Minibinder variants against a Burkholderiales transmembrane lipoprotein

The target is a protein from Burkholderiales annotated as "lipoprotein transmembrane", or possibly one domain of it.

Target sequence: MKIVKTVFRLAAAALLMAGCAFTSVQPGMSRDQVLASYGKPTRVVPVGSGTRLQYSRQPAGQSVVMVDLDAADKVVAVREVMTLREFLRIEPGKWTREDVEREFGPPARVDGVASWSGDIMTYRWRENNIQDMFFWVYLDAGNRVQRTGQGMEIPGRMHLND

Starting binder sequence: DEKEKEVKKYVKQKMENYELQMKYLVRQYGKKYVPEAAKIMKKFLYNFLKKEGYLEELKEEADEAMEELIKKFQ

Folding the sequences together gives this model.
Amino acid sequence: MKIVKTVFRLAAAALLMAGCAFTSVQPGMSRDQVLASYGKPTRVVPVGSGTRLQYSRQPAGQSVVMVDLDAADKVVAVREVMTLREFLRIEPGKWTREDVEREFGPPARVDGVASWSGDIMTYRWRENNIQDMFFWVYLDAGNRVQRTGQGMEIPGRMHLND
Amino acid sequence: DEKEKEVKKYVKQKMENYELQMKYLVRQYGKKYVPEAAKIMKKFLYNFLKKEGYLEELKEEADEAMEELIKKFQ
Repeated sequence: MKIVKTVFRLAAAALLMAGCAFTSVQPGMSRDQVLASYGKPTRVVPVGSGTRLQYSRQPAGQSVVMVDLDAADKVVAVREVMTLREFLRIEPGKWTREDVEREFGPPARVDGVASWSGDIMTYRWRENNIQDMFFWVYLDAGNRVQRTGQGMEIPGRMHLND
Repeated sequence: DEKEKEVKKYVKQKMENYELQMKYLVRQYGKKYVPEAAKIMKKFLYNFLKKEGYLEELKEEADEAMEELIKKFQ
């Protein structure tokens, strides 16, 4: 009796992990399976001989998921890109706005400040699933990345009392 | 000195970031929270200057930058 319950619990844990895999996009899935699971992408861009499907929750959300397909329209990678690790891939002086939009999707907003002559791309993200953050990509007049920045979203609703 | 120039450059970049943060705050919640947000930003700026060893040297410049920022959103 106890041995049977132990085996059942181990099998149930394995089924739960497999169940999570069936509810999410995995490598080897077709484009049609991705569309059935995630719906219409925000944007579709070429990457090498393949395709990237961008699923952005910007500006209201803090997530952007990239689904990379190979030349046979099979999933080869699924990545959340609104992370500091991903943002650190941006190379000032080398990347353009087009490179940023290919790797991170359209920004939440394009802004300016008086002391900066180019456009500034704003992305929203969350650090460690706790801190609401902005990430900024400062562009020059030719849409080349000059620098980046990050800052906490100052919460208007917390600790601000009359 | 070269270190002080680098710290001043970083402060300028921080103030640009703060302007973007304030734009977002005002867009979402109006001007009501500008003074409190500025206090929070000033605390972070002072902590940075203290950590770098330049709070005494650059406090007045930082205060002026914060006042200019606040004026943009009044």

All structures and binding outcomes described here are computed, not measured.

1. Q: Does Glu19Leu disrupt the binder's association with the target? A: Yes, association is predicted to be severely disrupted. On binder helix 1, leucine rests against target Val113 just as glutamate does, but carries no charge. Although new contacts form elsewhere, hydrogen bonds from the binder's backbone to target Arg147 and Tyr138 disappear, which may explain the decline. The starting binder remains the incumbent, the best design so far.

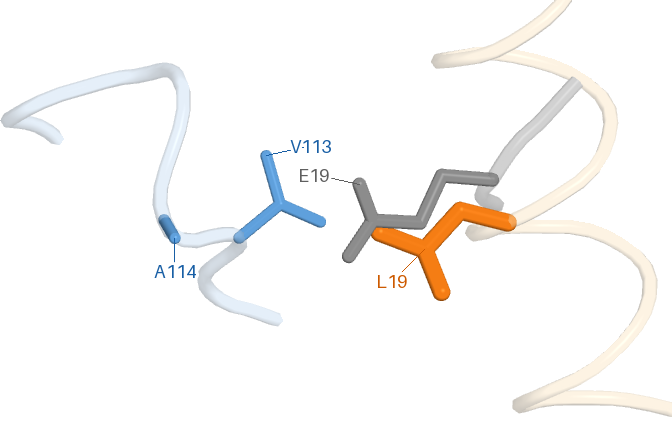
Glu19Leu beside target Val113 and Ala114, with the old side chain gray, the new one orange and target residues blue. Only one of the repeated predictions is pictured each time, with dashes for its possible hydrogen bonds; the text counts only contacts that most of the models share.

2. Q: Would Glu16His+Asn17Leu hurt how this binder sticks to the target? A: Yes, it is predicted to hurt badly. In the incumbent's first helix, Glu16 forms a salt bridge with target Arg147, and Asn17 hydrogen-bonds to target Tyr138. The variant cannot be placed reliably. Removing these polar partners is a plausible cause, but the two edits cannot be judged separately.

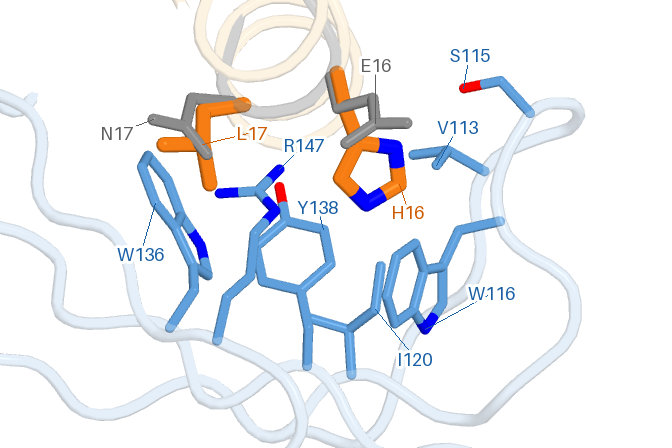
Glu16His+Asn17Leu overlaid on the incumbent's pose, near target Trp136, Tyr138 and Arg147.

3. Q: Would Asn17Ala+Tyr33His disrupt binding to the target? A: Yes, modelled binding is weaker. Binder Ala17 still touches target Trp136 but loses asparagine's hydrogen bonding to target Tyr138. On helix 2, His33 gives up a faint contact with target Gly156. Position 17 looks the likelier cause because it loses more, though neither edit is tested alone.

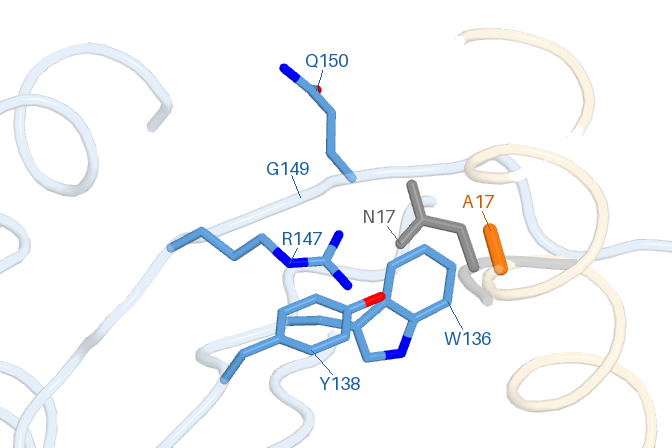
Asn17Ala near target Trp136, Tyr138 and Arg147.

4. Q: Is Glu19Arg likely to make the binder stickier toward the target? A: No, it is expected to be much less sticky. The edit reverses the charge beside target Val113, and no dependable binding arrangement emerges. Since leucine also fares poorly, the acid may matter more than its modest contact suggests.

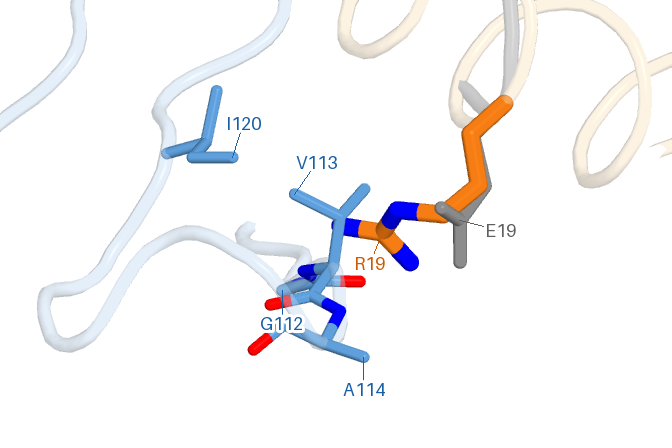
Glu19Arg overlaid on the incumbent's pose, near target Gly112, Val113 and Ala114.

5. Q: Does Asn17Gln+Tyr33Ser disrupt the binder's association with the target? A: Yes, predicted association is weakened. The longer Gln17 stays against target Trp136 but hydrogen-bonds to the backbone of target Gln150 instead of to Tyr138. Binder Ser33 makes no lasting contact, and binder Gln13 lets go of target Arg147. Asparagine's shorter reach may suit this site, although the edit at 33 could share the blame.

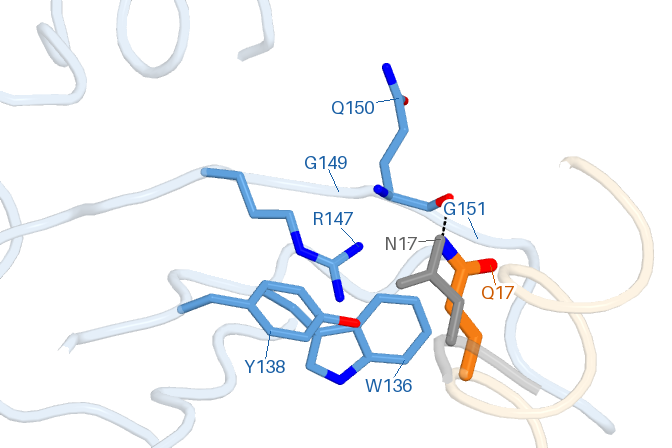
Asn17Gln near target Trp136, Tyr138 and Gln150.

6. Q: Would Gln13Tyr hurt how this binder sticks to the target? A: Yes, the predicted harm is large. On helix 1, tyrosine still lies against target Arg147, but the backbone at position 13 no longer hydrogen-bonds to it. Binder Tyr29 also leaves target Gly156. The bulky ring may unsettle the helix's seating, though these small changes hardly explain so large a drop.

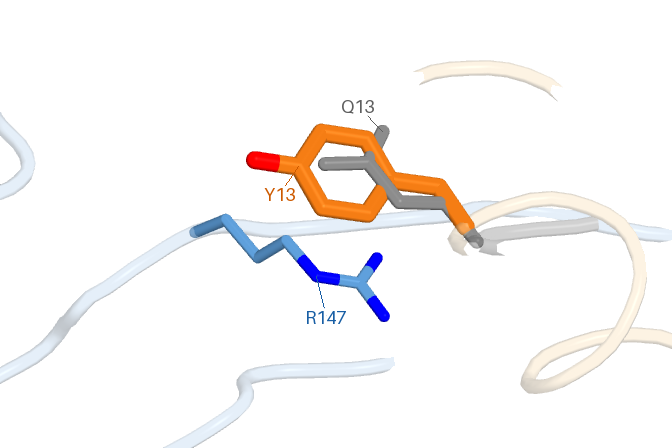
Gln13Tyr beside target Arg147.

7. Q: Would Glu16Met+Lys32His disrupt binding to the target? A: Yes, computed binding falls sharply. Binder Met16 nestles against target Trp116 and Tyr138 but, being neutral, cannot keep the salt bridge to Arg147. Position 32, on helix 2, has no stable contact before or after. The likeliest reading is that extra nonpolar contact does not repay the lost charge pair.

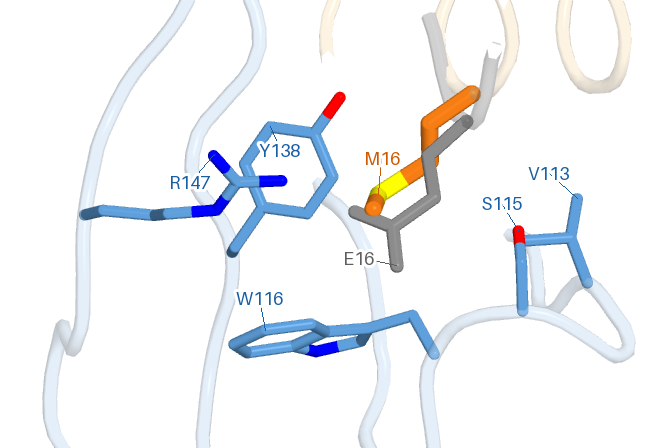
Glu16Met near target Trp116, Tyr138 and Arg147.

8. Q: Is Gln21Tyr+Lys23Phe likely to make the binder stickier toward the target? A: No, it is predicted to be far less sticky. In the incumbent, these helix 1 residues hydrogen-bond to the target's backbone, Gln21 at Met152 and Lys23 at Gly112. Phenylalanine's side chain cannot make such a bond, and tyrosine may be too bulky beside target Trp136. The variant's placement is too uncertain to confirm either idea.

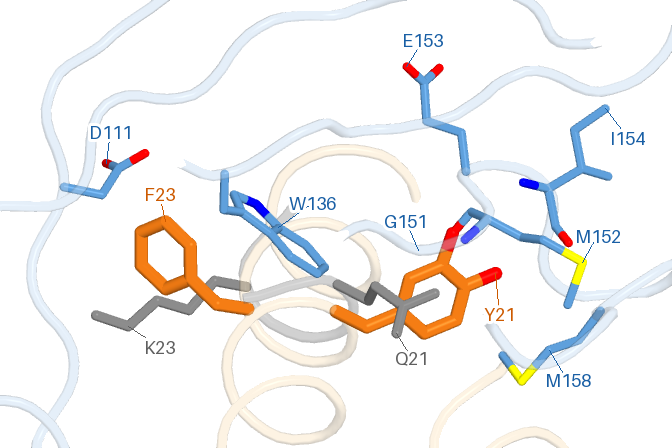
Gln21Tyr+Lys23Phe near target Asp111, Trp136 and Met152.

9. Q: Does Arg27Gln disrupt the binder's association with the target? A: No, association is predicted to improve. Arg27, late in helix 1, forms a salt bridge with target Asp111 but also sits against the positively charged target Arg109. Neutral glutamine gives up the bridge and hydrogen-bonds to Arg109, plausibly relieving repulsion. Helix 2 also gains contacts with target Pro155 and Met158. This design becomes the incumbent.

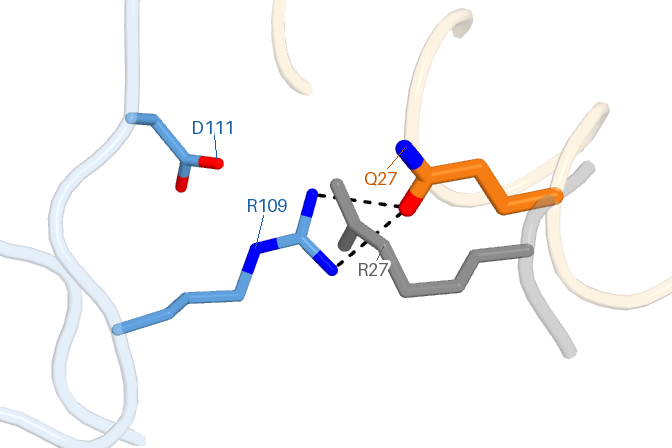
Arg27Gln beside target Arg109 and Asp111.

10. Q: Would Glu19Trp+Tyr33Leu hurt how this binder sticks to the target? A: Yes, it is expected to hurt greatly. In the new incumbent, Glu19 hydrogen-bonds to target Ser115 and the Ala114 backbone, while binder Tyr33 lies against target Met158 and Leu160 and bonds to the Asn161 backbone. Trp19 merely grazes target Val113, Leu33 only brushes Met158, and the binder shifts. Lost hydrogen bonding at either site could be responsible.

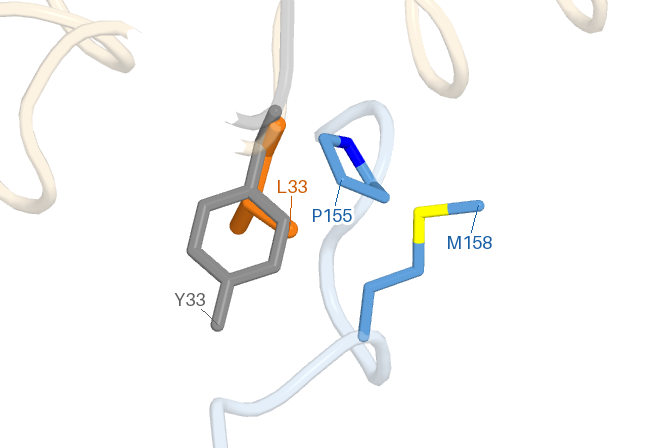
Tyr33Leu near target Pro155 and Met158, with the old binder overlaid on the new pose.

11. Q: Would Gln21Ser+Gln27Arg disrupt binding to the target? A: No, it enhances predicted binding. Binder Ser21 loses glutamine's hydrogen bond to the target's Met152 backbone but fits against target Phe134 and Trp136. Arg27 returns beside target Arg109. The binder resettles, with its Glu16 now hydrogen-bonding to target Ser115 and its Tyr24 to target Arg124. This design becomes the incumbent. It differs from the start only by Gln21Ser, so serine accounts for the gain over the start, perhaps because a small side chain lets the helix sit better.

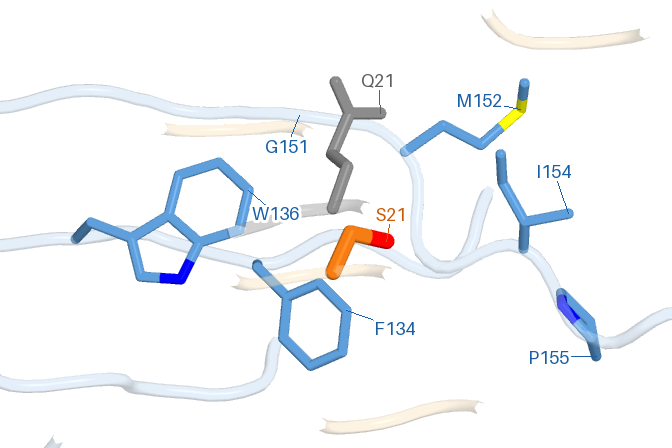
Gln21Ser near target Phe134, Trp136 and Met152.

12. Q: Is Glu16Phe+Tyr24Asp likely to make the binder stickier toward the target? A: No, it is modelled as far less sticky. Phe16 removes the acid that engages target Ser115 and Arg147, and Asp24 removes the helix 1 ring lying against target Arg124 and Phe134. No trustworthy bound structure results, and either loss might be enough.

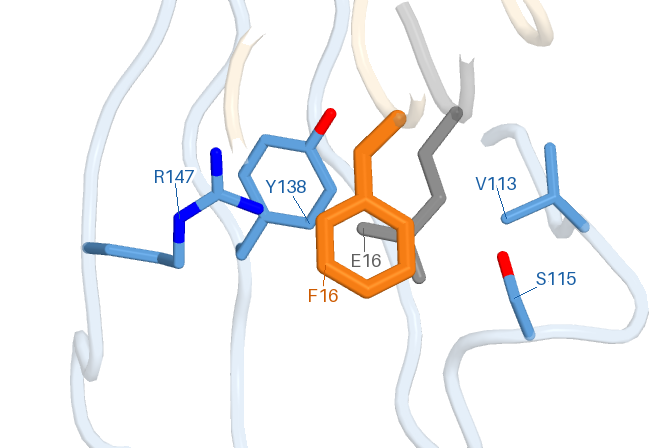
Glu16Phe near target Ser115, Tyr138 and Arg147.

13. Q: Does Glu16Gln+Lys23Glu disrupt the binder's association with the target? A: Yes, severe disruption is predicted. Binder Gln16 keeps glutamate's shape without the charge that pairs with target Arg147. Glu23 cannot donate the hydrogen bond that lysine gives to the target's Gly112 backbone. Both changes may contribute, but the variant has no well-defined position from which to judge.

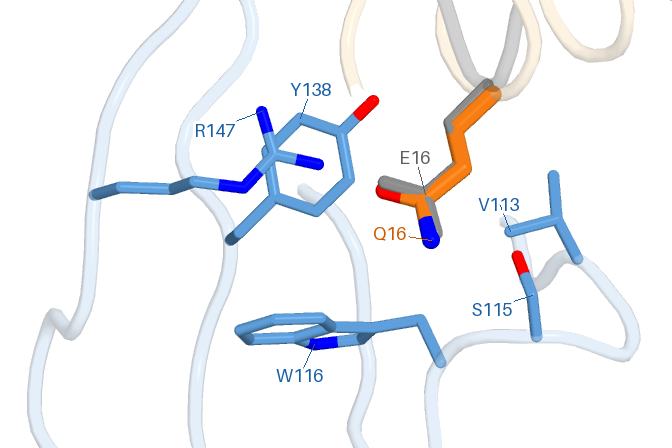
Glu16Gln overlaid on the incumbent's pose, near target Ser115, Tyr138 and Arg147.

14. Q: Would Glu16Ala hurt how this binder sticks to the target? A: Yes, it is predicted to hurt. Alanine still touches target Tyr138 but loses the Arg147 salt bridge, the Ser115 hydrogen bond and the Val113 contact. Binder Ser21 also parts from target Phe134 and Trp136. This lone edit isolates the contribution of the Glu16 side chain, which probably comes from its carboxylate.

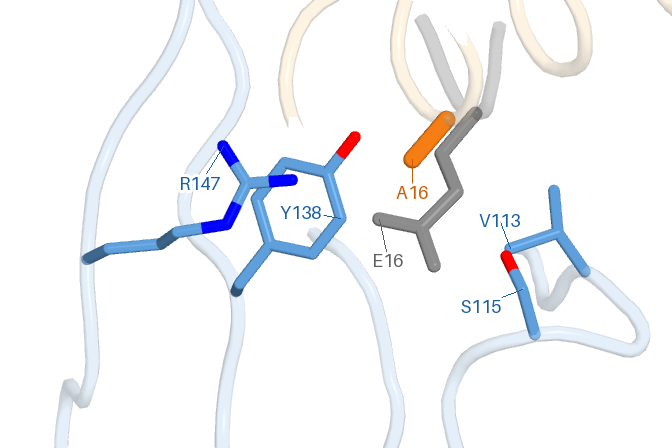
Glu16Ala near target Val113, Ser115, Tyr138 and Arg147.

15. Q: Would Glu16Asp disrupt binding to the target? A: No, modelled binding looks undisturbed. Although shorter, aspartate keeps the salt bridge to target Arg147, the hydrogen bond to Ser115 and the contacts with Val113 and Tyr138. Alongside the other variants at 16, this suggests that negative charge matters more than length. With no clear gain, the incumbent keeps Glu16.

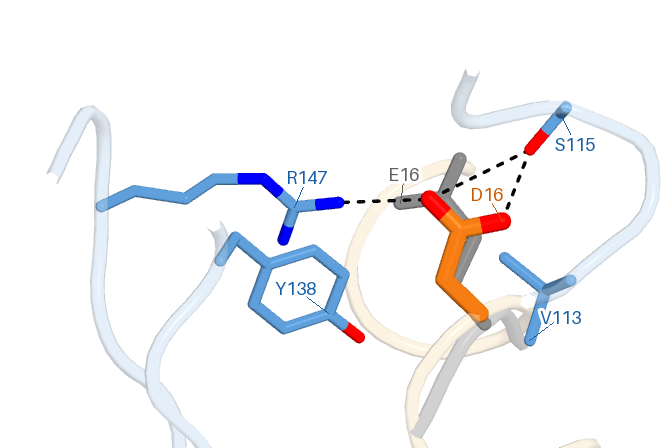
Glu16Asp near target Val113, Ser115, Tyr138 and Arg147.

16. Q: Is Glu36Asp likely to make the binder stickier toward the target? A: No, predicted stickiness is about the same. Neither acid holds a persistent target contact from this spot on helix 2, so shortening the side chain while keeping its charge presumably changes little. The incumbent stands.

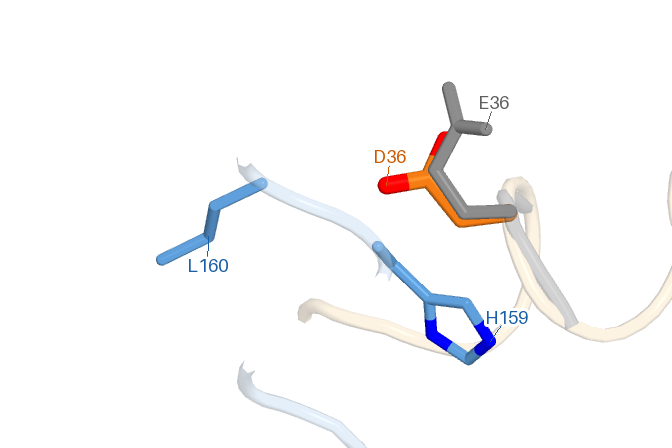
Glu36Asp with target His159 and Leu160.

17. Q: Does Leu20Trp disrupt the binder's association with the target? A: Yes, computed association suffers greatly. Leu20 projects from helix 1 into a hydrophobic patch formed by target Val113, Ile120, Trp136 and Tyr138. With tryptophan, the binder finds no convincing placement. The larger ring system probably overfills a space that leucine already fits.

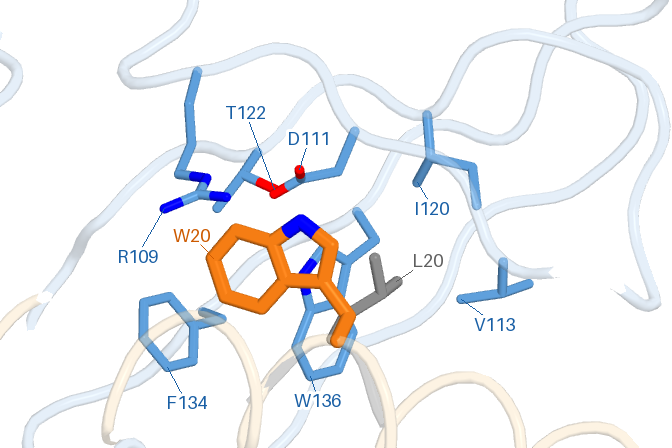
Leu20Trp overlaid on the incumbent's pose, near target Val113, Ile120 and Trp136.

18. Q: Would Tyr24Trp+Tyr29His hurt how this binder sticks to the target? A: No, it is actually predicted to help. Binder Trp24 loses tyrosine's hydrogen bond to target Arg124 but still lies against Arg124 and Phe134, and extends to target Ala108 and Thr122. His29, near the end of helix 1, meets target Gly156, whereas the incumbent's Tyr29 has no lasting contact. Binder Ser21 and Tyr33 gain hydrogen bonds to the target's backbone at Met152 and Gly156, respectively. Broader coverage of the target's strands may explain the gain, but neither edit is isolated. Both are kept.

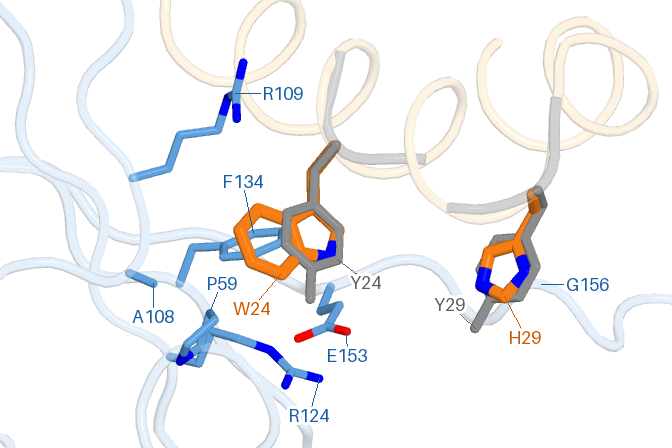
Tyr24Trp+Tyr29His near target Ala108, Arg124, Phe134 and Gly156.

The best overall is design 18, which carries Gln21Ser+Tyr24Trp+Tyr29His relative to the start. It is predicted to bind far better than the start, and its interface is modelled with confidence.

Final binder sequence: DEKEKEVKKYVKQKMENYELSMKWLVRQHGKKYVPEAAKIMKKFLYNFLKKEGYLEELKEEADEAMEELIKKFQ

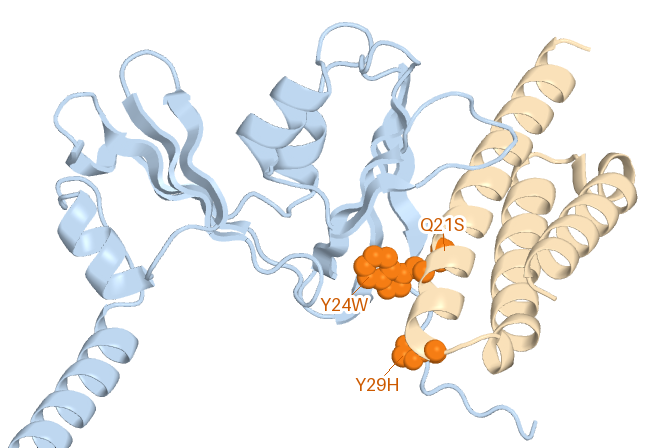
The whole final complex, with the target pale blue, the binder pale orange and side chains that differ from the start as orange spheres.

The predictions favor a binder whose first helix carries most of the interface. Position 16 needs an acid, glutamate or aspartate, to engage target Arg147 and Ser115. Leucine suits position 20 in the hydrophobic patch, and a small serine suits 21 beside target Phe134 and Trp136. An aromatic ring at 24 covers the neighboring strand surface, with tryptophan doing best in combination with His29.

Around these, the favored designs keep polar side chains: Gln13 against target Arg147, Asn17 bonded to target Tyr138, Glu19 beside target Val113, and Lys23 bonded to the target's Gly112 backbone. Position 27 accepts arginine or glutamine, with glutamine preferred in the starting background and untested alongside Ser21. On helix 2, binder Tyr33, Ala37, Ile40, Met41 and Phe44 add largely nonpolar contact along the target stretch from Met152 to Met158.

The predictions argue against removing the acid at 16 or 19, or placing a bulky ring at 13 or 20. With less certainty, because the evidence comes from paired edits, they also argue against replacing Asn17, Lys23 or Tyr33, putting a ring at 21, or putting an acid at 24.